Changing a nanobody against an Aeromonas CopG family protein

The target is a ribbon-helix-helix protein of the CopG family from Aeromonas.

Target sequence, possibly one domain of the protein: MKLSTKQIRLHKLAILLCDGAEVKSERIMAELECSAPTFTRTLREFKEEYGAEVAYKKASQSYVLINKGVIISQDIEQMKQRLLENKKENNNVVNIAKPQKKSISVSIDFKLSKQLNKVAMELNATRSEIIEVLIRNFGSKEQLSKIFEDAA

Starting nanobody, numbered sequentially rather than by an antibody scheme: QVQLVESGGGLVQAGGSLRLSCAASGFTGRIMIFHWYRQAPGKEREWVAAINVSDGSTHYADSVKGRFTISRDNAKNTVYLQMNSLKPEDTAVYYCNVIEKPPPEEYEDYWGQGTQVTVSS

This is the structural model for those sequences.
Amino acid sequence: MKLSTKQIRLHKLAILLCDGAEVKSERIMAELECSAPTFTRTLREFKEEYGAEVAYKKASQSYVLINKGVIISQDIEQMKQRLLENKKENNNVVNIAKPQKKSISVSIDFKLSKQLNKVAMELNATRSEIIEVLIRNFGSKEQLSKIFEDAA
Amino acid sequence: QVQLVESGGGLVQAGGSLRLSCAASGFTGRIMIFHWYRQAPGKEREWVAAINVSDGSTHYADSVKGRFTISRDNAKNTVYLQMNSLKPEDTAVYYCNVIEKPPPEEYEDYWGQGTQVTVSS
């Protein structure tokens, strides 16, 4: 079963915190590959999903799992396995070469830029993720040709 | 003021045992979790063990599992680290750390001054 982006982040967070060691916020965000706002929301979801309690240590900028809630050791092992299976599946689909993000520069209308930012914020996604979804779903020559015809 | 007083460090031969103690006092809220950390010369501070006060669960770094045991005196806010089968690699300053939940509801952590453990070969 393919994991959603939210499920991947929740599994990674549980695995990072499960042994009770403190984990720096920078390391968590790096492992989850997310922004600070996304991490904050993931932490809230983690607490709600599992009934967990997490402390923030201000001086070390670190997080410590205080109460596991409903998480047991078997759940952690299952999460590790699900992440490994999901990684292999994604590698088989997208791992043709050394895949990298590529920076591009575009100029777009100011109103569309504001709309892009608003949608990204409402969906708790990056602008790049929104653009990628749009291209994936609406970026074919056939689709775009029809849209250009209708707009004319 | 929360104060942590560590004791029990010293010099011991490899294969020997030591028991560290950490007494916490002066807290205004609920103590949530005790940690032991250690720092060897020239290395970053390393987490060693934890005991959760609410459910008594314990957790250990892989490097000490099976050799070290963290425990707590239920009647006192004192935590212990029983260190068995000590190795020269266990030589470090050992620090007690506690997380408190004082009113109104932000977690605070406190550190002891540390106690030296030296394991000779």

All structures and binding changes here are computed predictions, not lab measurements.

1. The first change is N52T, in the binder's CDR2. The starting nanobody cannot be placed reliably on the target, so N52 has no contacts to describe. The variant comes out ahead in the prediction and becomes the working design. T52 only grazes target I66, too little contact to explain the gain.

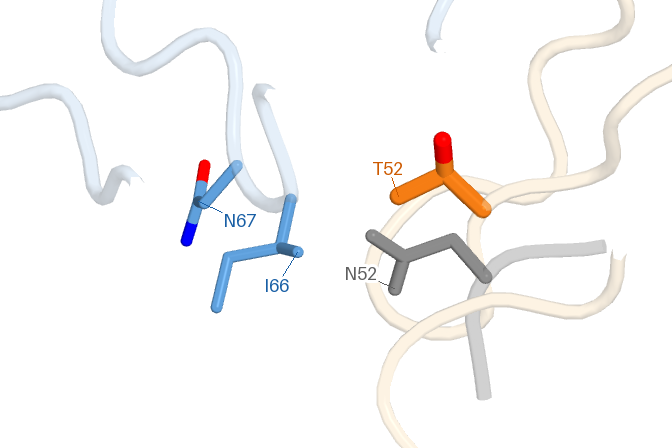
N52T near target I66 and N67, with the old side chain in gray, the new one in orange and target residues in blue. Only one of the repeated predictions is pictured each time, with dashes for its possible hydrogen bonds; some don't hold up in repeat predictions, and the text doesn't count them.

2. S57L replaces a CDR2 serine that brushes target K68. This variant falls far behind in the prediction and is dropped. It has no dependable placement on the target. One possibility is that a bulky, nonpolar leucine is a poor neighbor for the lysine's charged tip.

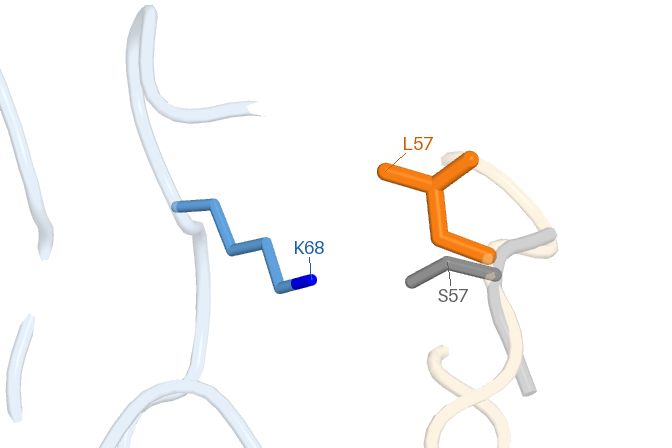
S57L beside target K68.

3. In I33L+D55A+S57E, the CDR1 isoleucine being replaced rests against target I66, while D55 and S57 of CDR2 lightly touch target K68. The variant underperforms in silico, so the working design stays. With its binding mode uncertain and the changes made together, none can be singled out.

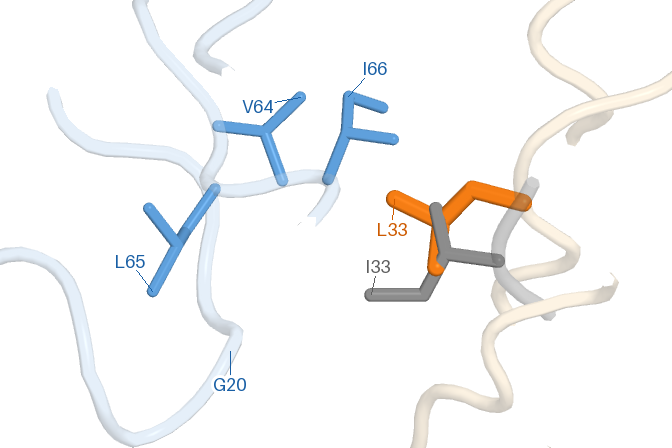
I33L with target G20, V64, L65 and I66.

4. K101L swaps a CDR3 lysine that just reaches target E53. The result is predicted to bind much more weakly, and K101 stays. No reliable complex emerges. A positive charge near the glutamate may matter even with little direct contact, since electrostatic attraction reaches farther than packing does.

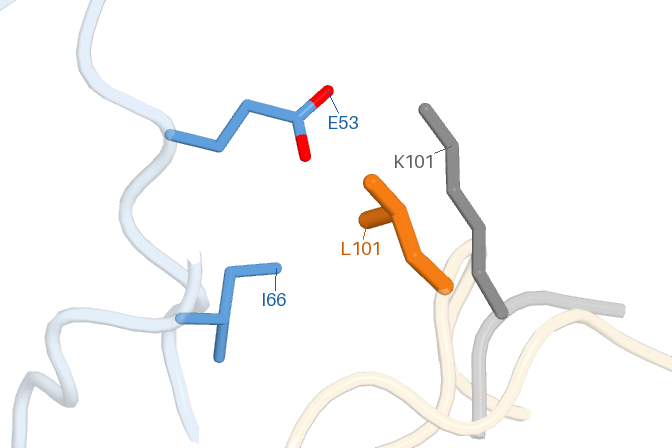
K101L laid onto the earlier design's pose, near target E53 and I66.

5. N97F+Y107M alters CDR3, where N97 skims target K57 and Y107 lies against target A55 and I66. The pair underperforms badly in silico and is discarded. The nanobody again lacks a settled position. Losing either the polar amide near the lysine or the broad tyrosine ring could be responsible.

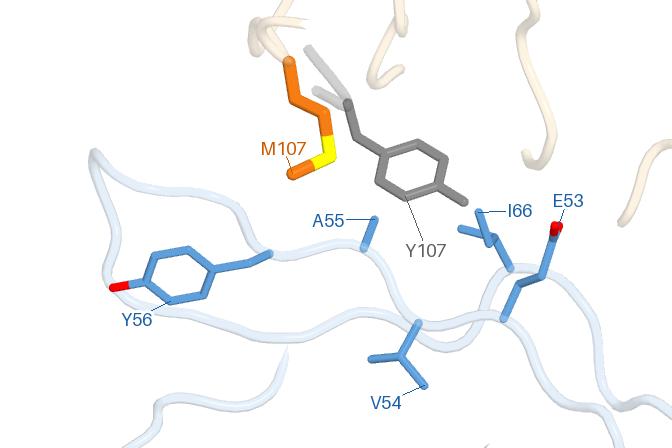
Y107M overlaid on the earlier pose, with target E53 through Y56 and I66.

6. S57L+Y107F changes the binder serine at the edge of target K68 and the tyrosine over target A55 and I66. It comes out far behind in the prediction and is not kept. There is no trustworthy interface to inspect. S57L causes a large drop by itself, so this says little about the tyrosine's hydroxyl.

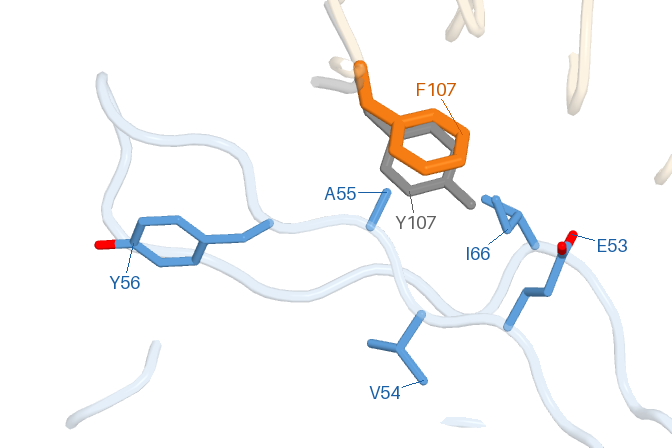
Y107F overlaid on the earlier pose, with target E53 through Y56 and I66.

7. H59Y replaces a CDR2 histidine that hydrogen bonds to the backbone of target C18 and leans on target D19. The variant is predicted to bind much more tightly, and H59Y joins the working design. Y59 spreads across target C18, D19 and G20, where a helix gives way to a loop. Binder W47, T52 and S57 settle against target G20, I66 and K68 respectively, while binder H35 loses its hydrogen bond to the target's G20 backbone and its contact with V64. Glycine leaves the backbone accessible, and the larger ring probably covers that surface better.

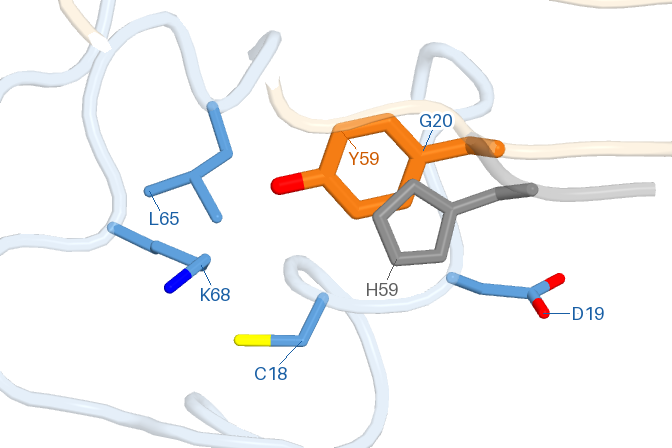
H59Y with target C18, D19, G20, L65 and K68.

8. A50W puts tryptophan in place of a CDR2 alanine in faint contact with target G20. In silico it underperforms by a wide margin, so A50 remains. The complex can no longer be modelled with confidence, plausibly because there is no room for a large, rigid ring so close to the target loop.

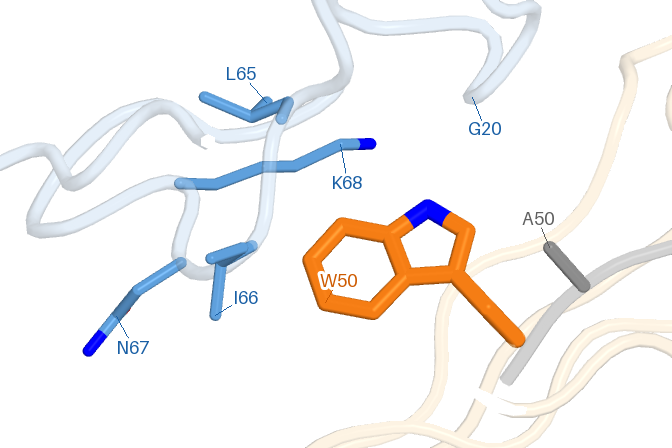
A50W with target G20 and L65 through K68.

9. P103A changes a CDR3 proline with no consistent target contact. This one outperforms the working design in silico and is carried forward. A103 makes no lasting contact either, but binder D55 gains a salt bridge to target K68, and binder I99 and Y107 now meet target A55 and E53 respectively. The effect looks indirect: removing proline's backbone constraint may let the loop sit differently.

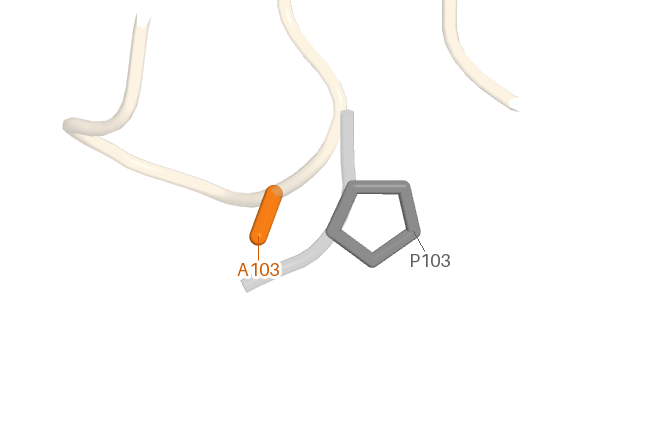
P103A, with no target residue close enough to be drawn.

10. M32A+T52L+Y59H involves binder M32 (CDR1) and T52, both against target I66, and Y59, which covers target D19 and G20. The combination is predicted to bind more weakly and is set aside. A32 still contacts target I66, L52 meets target K68, and H59 touches target D19 and hydrogen bonds to K68. Among other shifts, binder H35 regains its bond to the target's G20 backbone, binder W47 leaves G20, and the D55 salt bridge goes. Given variant 7, losing the tyrosine is the likeliest cause, though it is not isolated here.

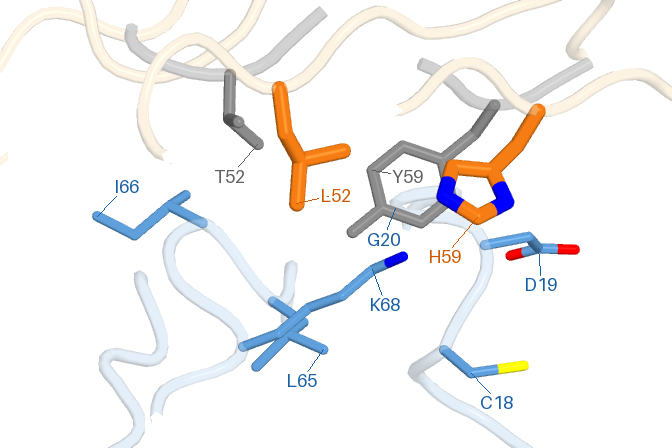
Y59H and T52L with target C18 through G20, L65, I66 and K68.

11. S54N lengthens a CDR2 side chain that grazes target I66 and N67. Predicted binding is essentially unchanged, and S54 stays. N54 hydrogen bonds to target N67, but binder T52 loses its packing with target I66, so the two effects may cancel.

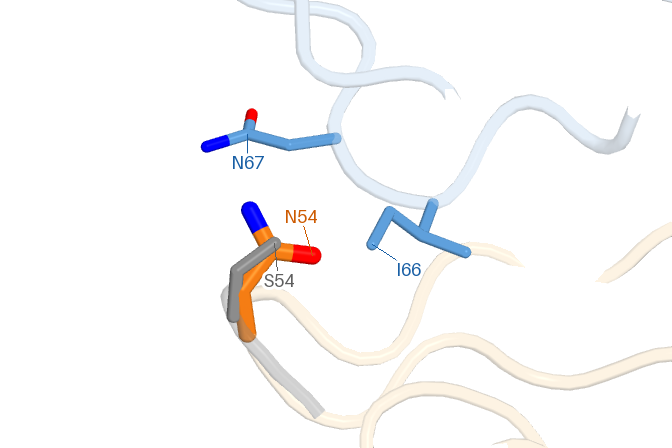
S54N near target I66 and N67.

12. S57T+P102V changes the binder serine brushing target K68 and a CDR3 proline with no regular contact. The variant comes out ahead in the prediction and becomes the working design. T57 sits against target K68, while V102 finds no steady partner. Binder N97 gains a hydrogen bond to target K57, and binder T52 eases off target I66. Threonine may add contact while staying small and polar, or the loop may benefit from losing another proline.

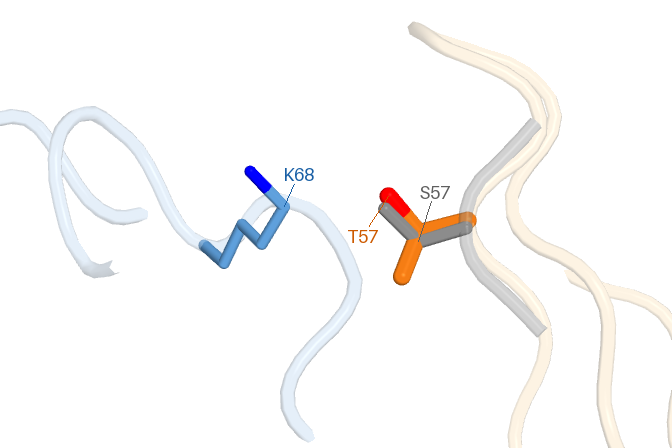
S57T beside target K68.

13. M32A, now alone, trims the binder methionine lying on target I66. The prediction comes out about level, so the change is not adopted. Alanine keeps that contact, binder T52 returns to I66, and binder Y107 loses its packing with target E53. Methionine's length appears dispensable.

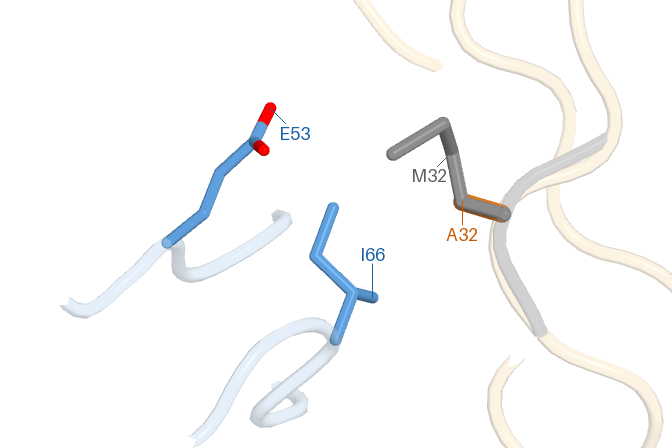
M32A with target E53 and I66.

14. A50Q+Y59I+Y107V spans CDR2 and CDR3. A50 skims target G20, Y59 covers target D19 and G20, and Y107 lies over target E53, A55 and I66, hydrogen bonding to E53. The variant underperforms in silico and is dropped. The nanobody shifts: Q50 meets target G20 and bonds to the A21 backbone, I59 hardly reaches target C18 through G20, and V107 contacts target A55, K57 and V64, pairing backbone to backbone with Y56. Other contacts appear too, but binder Y37 and N97 lose their hydrogen bonds to target E22 and K57. Smaller aliphatic residues may be poor substitutes for the tyrosines, although Q50 could also drive the shift.

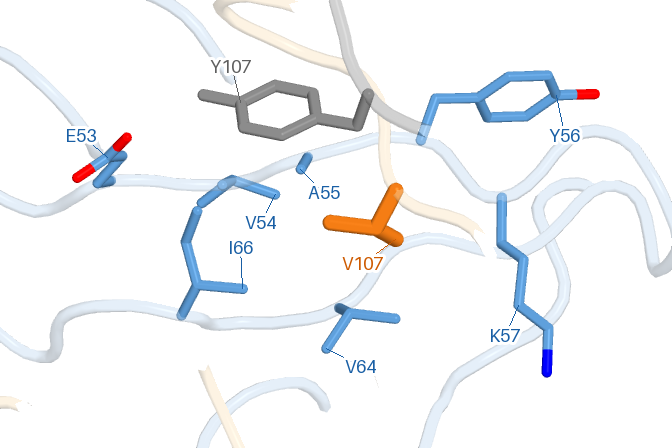
Y107V with target E53 through K57, V64 and I66.

15. T52L by itself enlarges a binder threonine that now only brushes target I66. It ties with the working design in silico, and T52 stays. Leucine contacts both target I66 and K68, while binder Y107 loses its packing with target E53, perhaps offsetting the added contact.

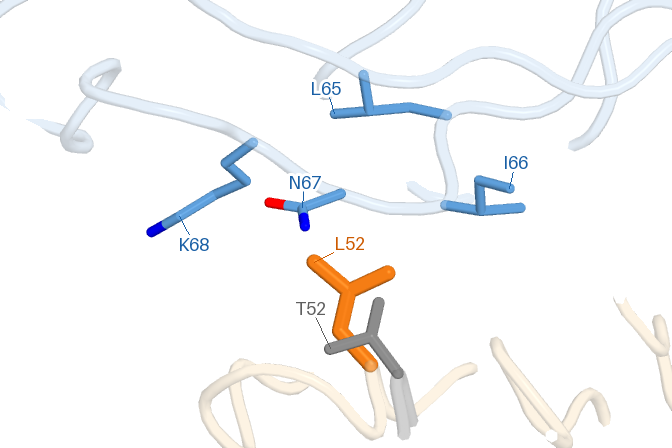
T52L with target L65 through K68.

16. M32Q+I33A+T57D replaces two CDR1 residues resting on target I66 and the CDR2 threonine against target K68. The variant is predicted to bind more tightly, and all three changes are kept. Q32 stays on target I66, whereas A33 and D57 only graze I66 and K68 respectively. Binder T52 regains I66, and binder Y37 and S54 gain hydrogen bonds to target K57 and N67. Binder D55 loses its salt bridge, and binder I99 leaves target A55 and K57. A smaller residue at 33 may let the interface resettle, but no single change can take the credit.

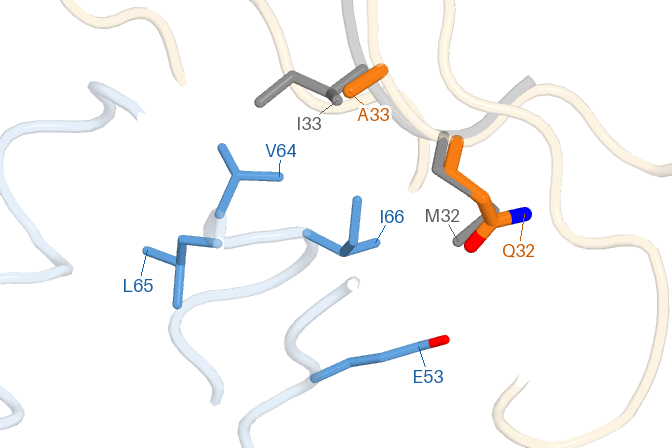
M32Q and I33A with target E53, V64, L65 and I66.

The best design overall is variant 16, which carries M32Q+I33A+N52T+S57D+H59Y+P102V+P103A. It comes out far ahead of the start in the prediction, with a confidently modelled interface.

Final sequence: QVQLVESGGGLVQAGGSLRLSCAASGFTGRIQAFHWYRQAPGKEREWVAAITVSDGDTYYADSVKGRFTISRDNAKNTVYLQMNSLKPEDTAVYYCNVIEKVAPEEYEDYWGQGTQVTVSS

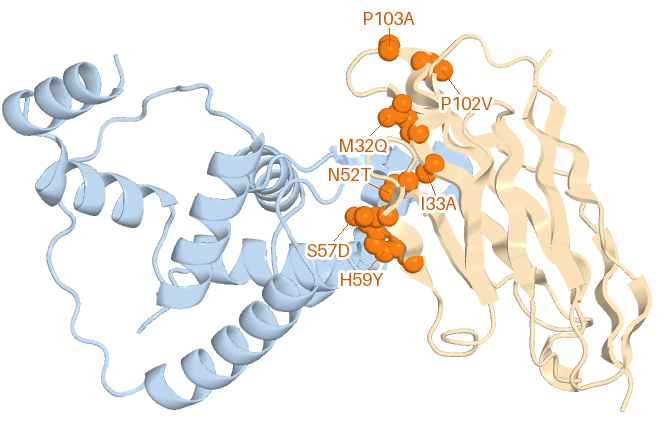
The final complex, with the target in pale blue, the binder in pale orange and side chains that differ from the start as orange spheres.

For this target, the predictions favor aromatic cover over its C18 to A21 stretch. Tyrosine at binder position 59 is the best supported choice, with framework W47 alongside. Target I66 is surrounded by binder Q32, T52 and I99, and size seems less critical there: alanine is tolerated at 32, and leucine matches threonine at 52.

Around these patches, the predictions favor complementary charges and hydrogen bonds. Binder K101 and Y107 engage target E53, and binder E105, E108 and D109 form salt bridges with target K47, K58 and K57 respectively. Binder Y37 hydrogen bonds to target E22 and K57, binder N97 to K57, and binder S54 to target N67. Of the salt-bridging residues, only K101 is tested by a change.

Elsewhere on the binder, they favor a small polar residue at 57 and alanine over proline at 103. The changes to avoid are leucine at 57 or 101 and tryptophan at 50. Keeping Y107 is prudent, though it is only ever replaced alongside other changes.